# Mutations in a minibinder against an OsmC family peroxiredoxin

Target, an OsmC family peroxiredoxin from Bacteroidota (possibly one domain of the protein): MTKVTANNGKENYLVEIHSPSGNRIIADEPEEKGGQDKGFSPKELLASALAACTSATVRIFCNRKEWDAKNVHVEIELVEEEGKTIFNRKLQLEGNLDETQRHTLLNVANACPIHKILTHAITVETTLV

Starting binder, 63 residues: MSEELREVLDFYGNLVEDMVKQVEKQIEEGKMTEEEGVEFFIKMLDDMMDMYIEDLKKALANQ

Here is the predicted structure of the unmutated complex.
């Protein structure tokens, strides 16, 4: 089970989020949206989850296969259009990798757990406590 | 079936499905012949099968 807790004081957008083990991040918004740019926006956090999952999954695969991936670079762009959200993911692989290895790693990126969560039906259940 | 075993099966099952879709797309776009596509798929599959078997064995050992 994955859990986080989020707390806001009284400032718009400014949110402190904790993991159960004590990791902490700050969420906010850029100034042009009324925030103070003190942390990632909520949509940036969503894109960051995919970026982190992609990068880690590809790196772990490369390390286990002993494939020479010197750098795994991931860019995520989140675009919203008429009732849908598009995650444009760019994967750049630096290292001594042939074309088959590069295509396998593209498939590995598509198999990462966050990619699967984002491409399946999602239910949000809310309880007032 | 354990949650760990299910996750292993899902990960590699989805990986193989994406490999097939990738090869089919490249054949349709004229970037590969059908024969080249099958050879490419087999090489990708061969590159990942040892990890798949290893992950299955690990999941079974942890039950």
């Amino acid at each position: 089970m994955t859990k986080v807790t989020a707390n806001n004081g009284k400032e718009n957008y400014l949110v402190e989020i904790h993991s159960p083990s004590g990791n902490r991040i700050i969420a906010d918004e850029p100034e042009e949206k009324g925030g103070q740019d003190k942390g990632f926006s909520p949509k940036e956090l969503l894109a960051s989850a995919l970026a982190a999952c992609t990068s880690a999954t590809v790196r772990i695969f490369c390390n286990r296969k002993e494939w020479d991936a010197k750098n795994v670079h991931v860019e995520i762009e989140l675009v919203e259009e008429e009732g849908k959200t598009i995650f444009n993911r760019k994967l750049q692989l630096e290292g001594n990798l042939d074309e088959t290895q590069r295509h396998t790693l593209l498939n590995v990126a598509n198999a990462c757990p966050i990619h699967k969560i984002l491409t399946h039906a999602i239910t949000v259940e809310t309880t007032l406590v | 079936m354990s949650e760990e075993l299910r996750e292993v099966l899902d990960f590699y099952g989805n990986l193989v499905e994406d490999m097939v879709k990738q090869v089919e797309k490249q054949i349709e776009e004229g970037k590969m012949t059908e024969e080249e596509g099958v050879e490419f798929f087999i090489k990708m599959l061969d590159d990942m099968m040892d990890m798949y078997i290893e992950d299955l064995k690990k999941a079974l050992a942890n039950q």

The site was largely helical and drew on two stretches of the target, one from Thr57 to Trp67 and the other from Glu99 to Lys116. The binder comprised two helices joined by a loop. All structures and outcomes were computed, with each variant judged by prediction and none by experiment.

Each variant was made from, and compared with, the best design so far, termed the baseline. The first baseline was the starting binder, which could not be placed on the target with confidence.

## The middle of each binder helix

In the starting binder, serine in place of Leu15 with tyrosine in place of Met19 reduced predicted binding. Neither design had a reliable position on the target, so no contact could explain the effect of these helix 1 mutations. They were discarded.

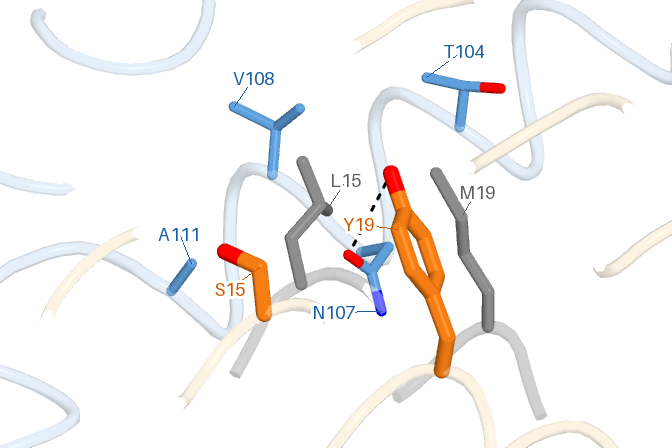
Serine in place of Leu15 and tyrosine in place of Met19, with old side chains in gray, new ones in orange, and target Thr104, Asn107, Val108 and Ala111 in blue. Dashes in these pictures mark polar contacts in a single prediction; some don't hold up in repeat predictions, and the text doesn't count them.

Serine in place of Asp18 and leucine in place of Met51 were assessed together: predicted binding improved greatly. The binder now adopted a defined pose. Ser18, on helix 1, lay against target Asn107 and hydrogen-bonded to both Asn107 and Asn110, while Leu51, on helix 2, packed against target Phe61, Arg64 and Lys65. A small hydroxyl plausibly suited the two amides, and leucine the aromatic ring and the aliphatic stems of the basic residues. Neither mutation could be credited alone, and both entered the baseline.

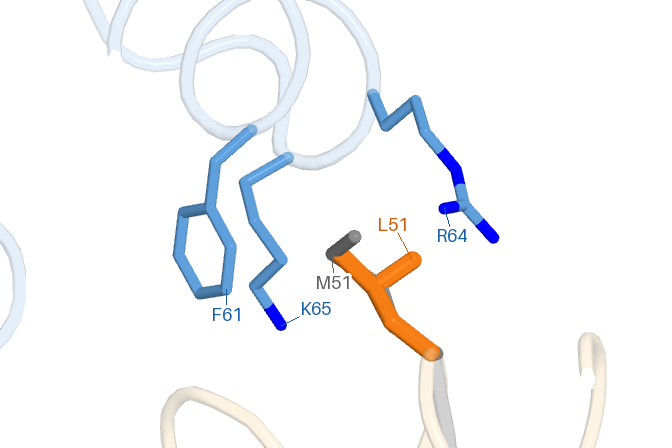
Leucine in place of Met51, with target Phe61, Arg64 and Lys65.

A variant carrying glutamate in place of Asp10 and valine in place of Leu51 was predicted to bind more loosely than the baseline. Glu10 preserved the salt bridge to target Lys116. Val51 still met target Arg64 and Lys65 but no longer reached Phe61, making the shorter side chain a likely, though not isolated, cause.

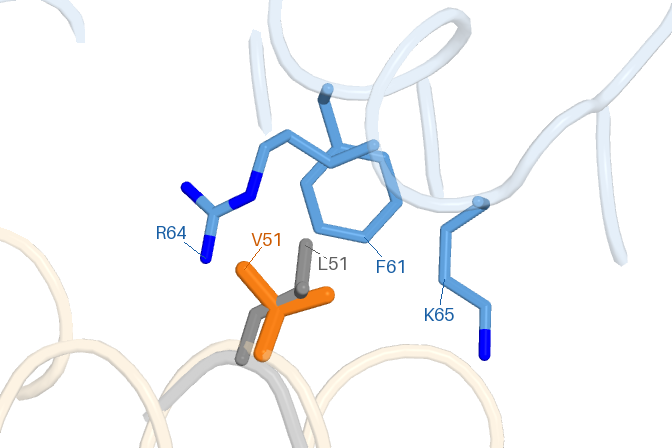
Valine in place of Leu51, with target Phe61, Arg64 and Lys65.

## The face of binder helix 1

On its own, asparagine in place of Met19 sharply reduced modelled binding. Like methionine, it rested on target Asn107 and formed a backbone hydrogen bond with it. The losses lay elsewhere: binder Gln22 and Met44 both left target His103, and Gln22 lost its hydrogen bond to Asn107. The long, nonpolar methionine may therefore have held neighbouring parts of the binder in position.

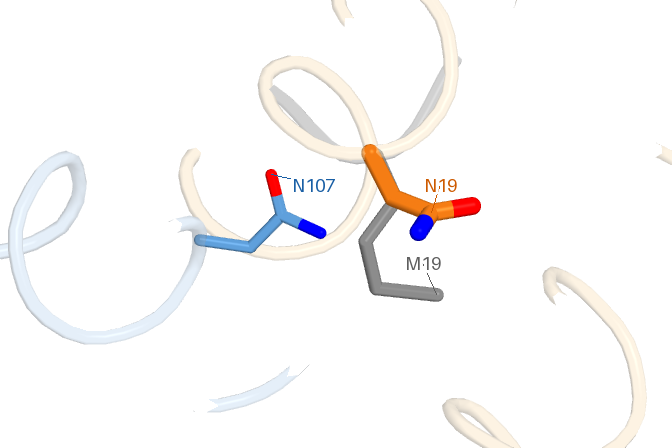
Asparagine in place of Met19, with target Asn107.

Valine in place of Phe11 was examined with serine in place of Met19: predicted binding worsened greatly. Phe11 had covered target Thr57 and Ala111, whereas the smaller valine made no stable contact. Ser19 hydrogen-bonded to target Asn107 but lacked methionine's packing. New contacts from binder Leu15 to target Ala111 and from binder Lys43 to target Thr100 apparently could not make up for two large hydrophobic side chains.

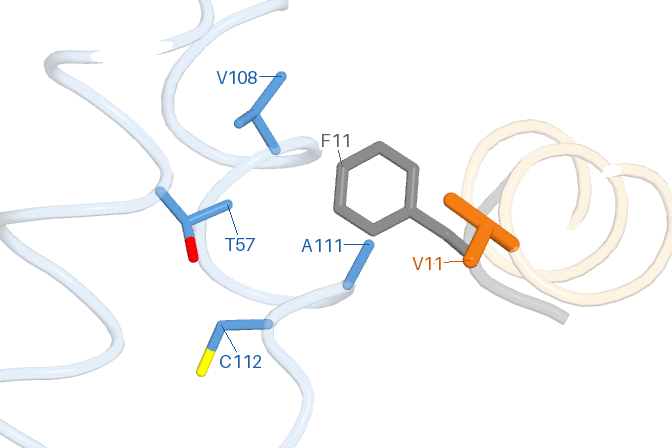
Valine in place of Phe11, with target Thr57, Val108, Ala111 and Cys112.

## The binder loop and helix 2

With lysine in place of Met32 and leucine in place of Asp46, binding was predicted to be tighter than in the baseline. Loop position 32 made no persistent target contact before or after, and position 46 only grazed target Lys65 in either form. Binder Asp50 gained packing against Lys65, but the contacts offered little further explanation. Both mutations were carried forward.

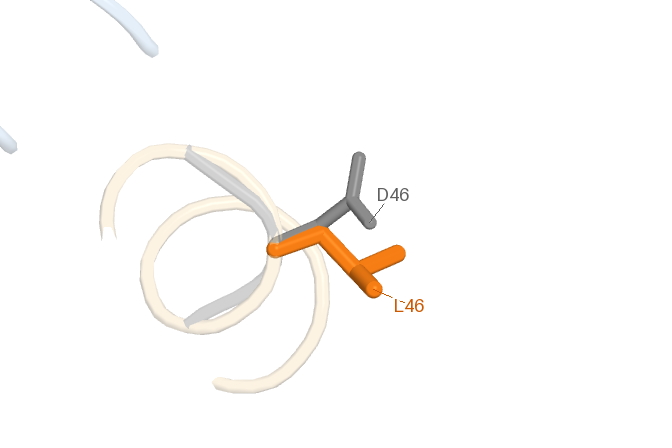
Leucine in place of Asp46, with no target residue near enough to be drawn.

In this new baseline, isoleucine in place of Leu51 reduced predicted binding. It retained target Phe61 and Arg64 but lost Lys65. Because the two side chains are isomers, shape probably mattered: branching next to the backbone may have kept isoleucine from spanning all three residues.

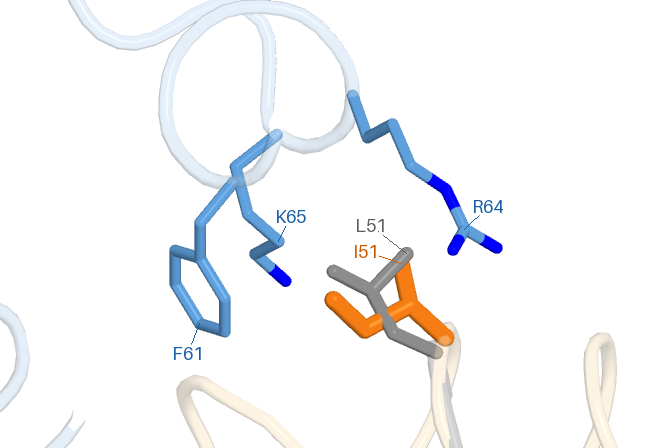
Isoleucine in place of Leu51, with target Phe61, Arg64 and Lys65.

Asparagine in place of Lys43 was paired with threonine in place of Asp55: computed binding worsened markedly. Position 43 remained at the fringe of target Thr100. At position 55, a salt bridge to target Arg64 became a hydrogen bond from a neutral side chain, and elsewhere binder Phe40 lost its contact with Thr100. Removing a countercharge for the arginine was a plausible cost, although the mutations were not tested separately.

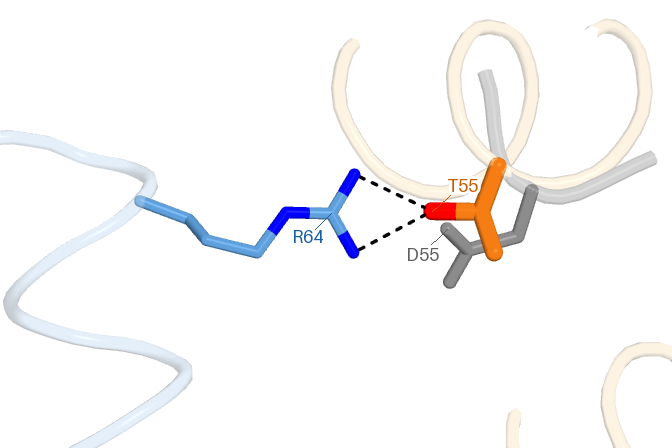
Threonine in place of Asp55, with target Arg64.

## Along target Thr57 to Lys65

The variant with arginine in place of Phe11 was expected to bind more loosely than the baseline. Where the ring had lain against target Thr57 and Ala111, arginine only brushed Ala111. Binder Leu15 gained contact with that alanine as binder Asn14 lost it. A flexible, charged side chain seemed a poor substitute for a flat hydrophobic one over these small residues.

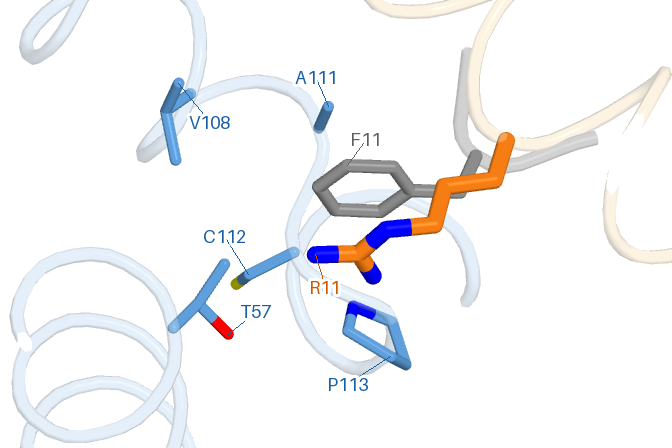
Arginine in place of Phe11, with target Thr57, Val108, Ala111, Cys112 and Pro113.

Glutamine in place of Asp50 and tyrosine in place of Lys58 were evaluated together: predicted binding worsened. Asp50 had packed against target Lys65 and formed a salt bridge with it, while Lys58 had sat near the like charge of target Arg64. Neither replacement engaged the target consistently. Any relief of repulsion was apparently outweighed by the lost ion pair.

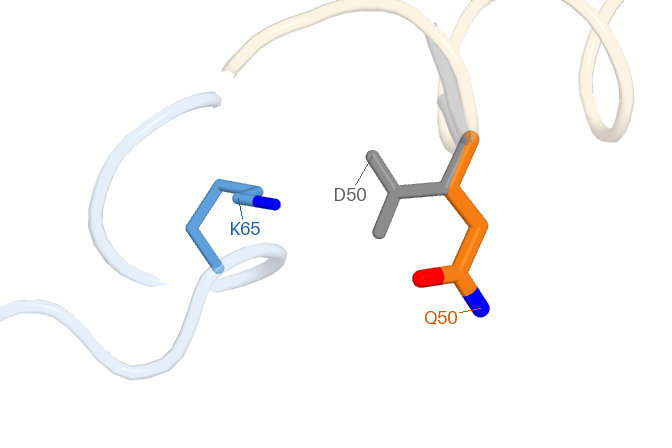
Glutamine in place of Asp50, with target Lys65.

As a single mutation, glutamine in place of Leu51 greatly reduced modelled binding. Glutamine still touched target Phe61, Arg64 and Lys65, and it added hydrogen bonds to Arg64 and the Phe61 backbone. These bonds presumably did not repay the cost of withdrawing an amide from water at a position suited to nonpolar packing.

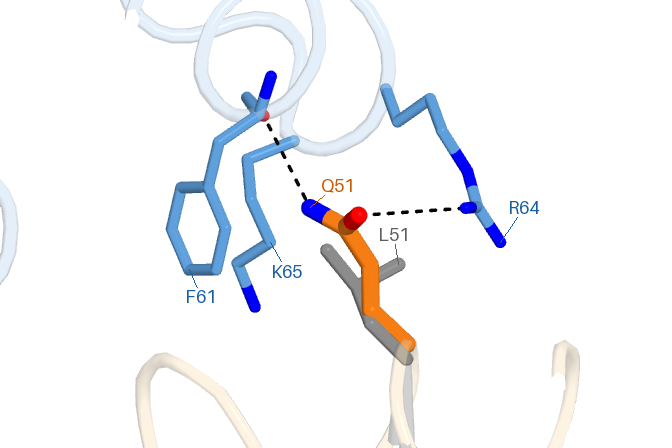
Glutamine in place of Leu51, with target Phe61, Arg64 and Lys65.

## Around target His103 and Asn107

A variant combining glutamine in place of Leu15 with methionine in place of Phe40 was predicted to be far looser than the baseline. Leu15 had contacted target Asn107 and Val108, and Phe40 had contacted target Thr100 and His103. The variant could not be positioned reliably, so its contacts were unknown. One or both of the original hydrophobic residues may have been needed to seat the binder.

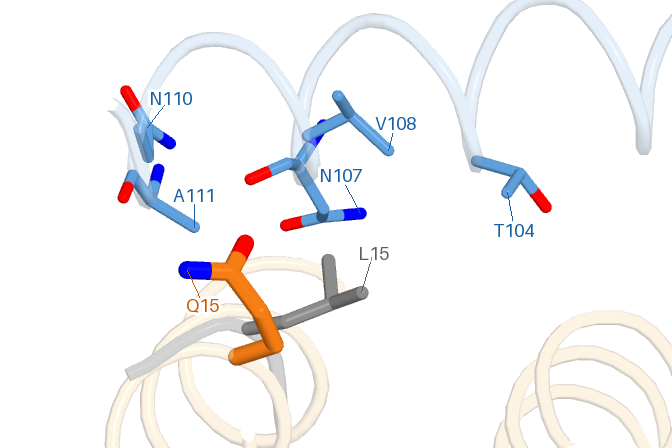
Glutamine in place of Leu15, with the variant laid onto the baseline's pose beside target Thr104, Asn107, Val108, Asn110 and Ala111.

On helix 1, arginine in place of Gln22 reduced predicted binding. Arginine stayed against target His103 and reached Leu106, but gave up glutamine's hydrogen bond to Asn107. The backbone hydrogen bond between binder Met19 and Asn107 also disappeared. The arginine side chain is not a hydrogen-bond acceptor, which may have made it a poorer partner here.

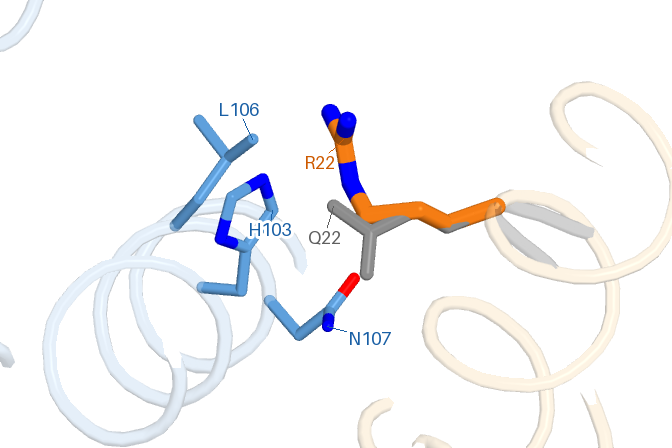
Arginine in place of Gln22, with target His103, Leu106 and Asn107.

Glutamine in place of Met19 was tested with isoleucine in place of Phe40: computed binding worsened. Gln19 lay against target Asn107 without the backbone hydrogen bond, and Ile40 lost the ring's contacts with target Thr100 and His103. Binder Lys43 picked up Thr100, but binder Met44 and Asp47 both withdrew from target Thr104. The pattern suggested a less well seated helix 2, to which either mutation could have contributed.

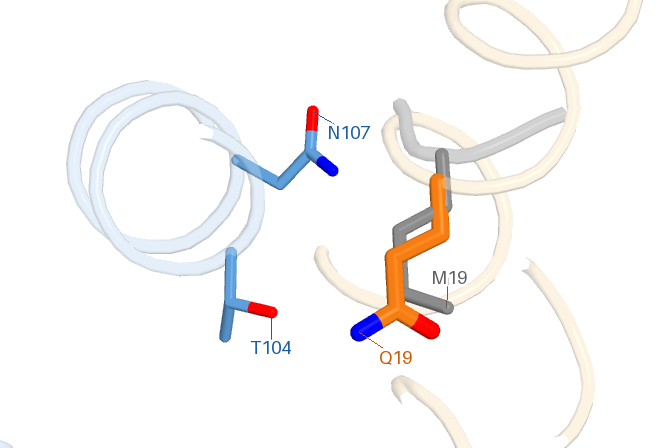
Glutamine in place of Met19, with target Thr104 and Asn107.

The variant with aspartate in place of Gln22 was predicted to bind more tightly than the baseline. Glutamine had hydrogen-bonded only to target Asn107, whereas aspartate bonded to both His103 and Asn107 and packed against the latter. The short carboxylate appeared well placed to accept bonds from both. Binder Lys32 also gained a salt bridge to target Glu99, which binder Phe40 now touched. These gains seemingly outweighed the loss of binder Met19's backbone bond to Asn107 and of binder Asp50's packing against target Lys65. Asp22 joined the baseline.

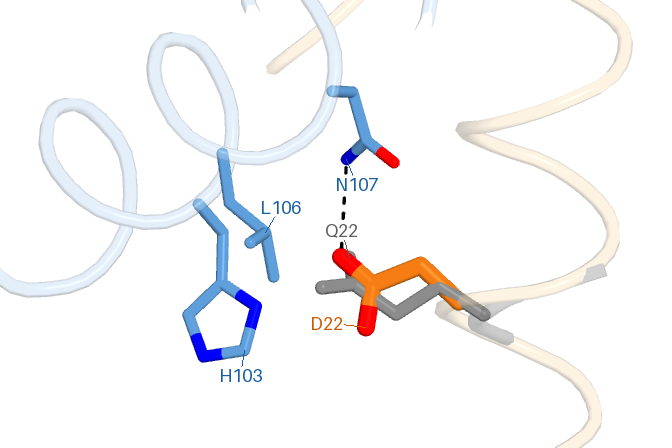
Aspartate in place of Gln22, with target His103, Leu106 and Asn107.

## Across both target stretches

In this baseline, histidine in place of Phe40 with tyrosine in place of Leu51 strongly reduced predicted binding. His40 kept target Thr100 and His103 but lost Glu99. Tyr51 lay against target Arg64 and Lys65 and hydrogen-bonded to their backbone, yet left Phe61. Binder Gln26 gained packing and a hydrogen bond with His103, while binder Asp47 lost packing against target Thr104. Added polar bonds again seemed not to compensate for lost nonpolar fit, although the share of each mutation was unresolved.

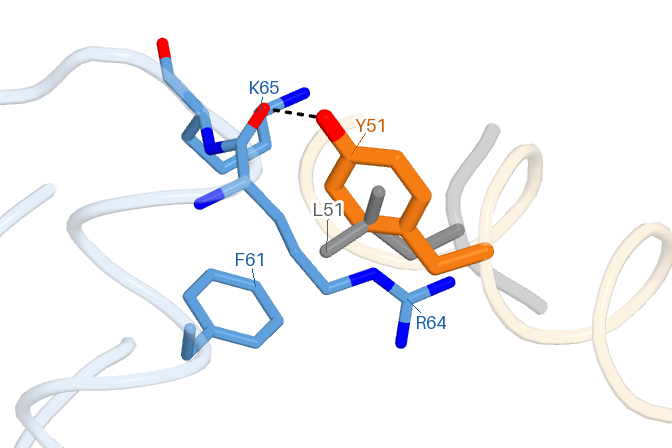
Tyrosine in place of Leu51, with target Phe61, Arg64 and Lys65.

Serine in place of Asp22 and histidine in place of Asp47 were assessed jointly: modelled binding worsened greatly. Ser22 only skimmed target His103 and Asn107, forming neither hydrogen bond. His47 preserved a backbone hydrogen bond with target Lys65 and packing against Trp67 and Thr104, and both it and binder Lys43 reached target Thr100. However, aspartate's hydrogen bond to Thr104 was gone. The loss of bonds from either carboxylate could have explained the decline.

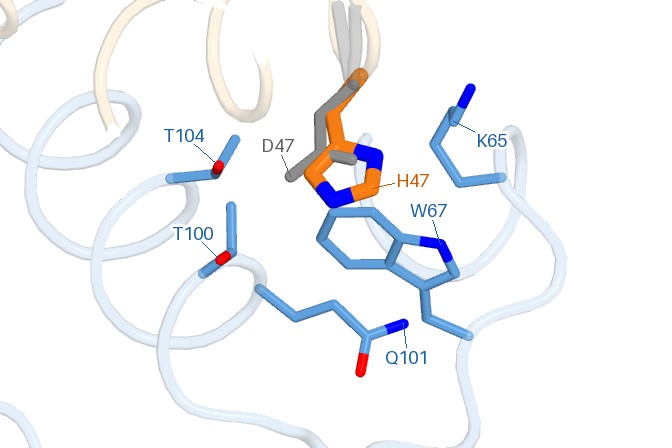
Histidine in place of Asp47, with target Lys65, Trp67, Thr100, Gln101 and Thr104.

With tyrosine in place of Phe11 and tryptophan in place of Phe40, binding was expected to be far looser than in the baseline. Tyr11 retained target Thr57 and Ala111, and binder Leu15 gained contact with Ala111. Trp40 retained target Thr100 and His103 and added a hydrogen bond to Thr100, but it left target Glu99, which also lost its salt bridge to binder Lys32. The larger, more polar rings may have fitted less well, though the contacts only partly explained so large an effect.

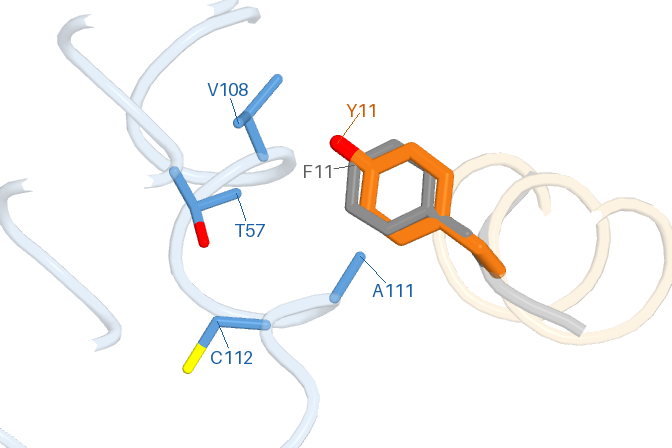
Tyrosine in place of Phe11, with target Thr57, Val108, Ala111 and Cys112.

## The whole interface

The best design overall carried Ser18, Asp22, Lys32, Leu46 and Leu51. It ranked far above the starting binder, and its interface was predicted with confidence.

Its sequence: MSEELREVLDFYGNLVESMVKDVEKQIEEGKKTEEEGVEFFIKMLLDMMDLYIEDLKKALANQ

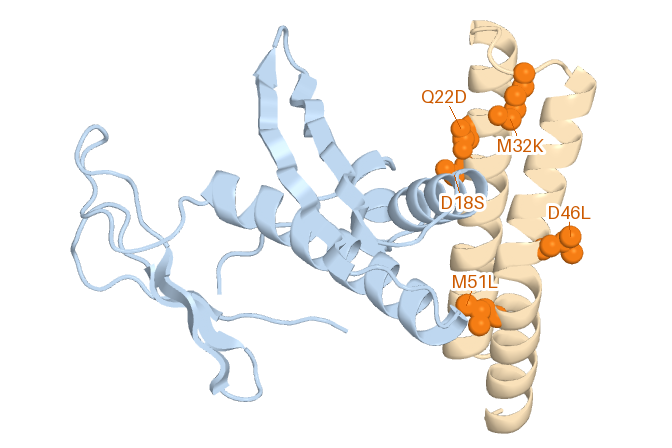
The whole final complex, with the target in pale blue, the binder in pale orange and side chains that differ from the start as orange spheres.

The predictions favored closely fitted hydrophobic side chains, most clearly binder Leu51 against target Phe61, Arg64 and Lys65, binder Phe11 over target Thr57 and Ala111, and binder Met19 beside target Asn107. Support for binder Leu15 and Phe40 came only from paired mutations.

Among polar contacts, they favored a short acceptor, aspartate, at binder position 22, bridging target His103 and Asn107. Paired mutations also pointed to a small hydroxyl at position 18 facing target Asn107 and Asn110, and to carboxylates at positions 47, 50 and 55 facing target Thr104, Lys65 and Arg64, respectively.

The predictions disfavored β-branched or polar residues at binder position 51, arginine at 11 or 22, and polar replacements for Met19, along with variants that replaced Phe40 or removed those carboxylates. An extra hydrogen bond was generally not worth giving up a well-fitted hydrophobic side chain.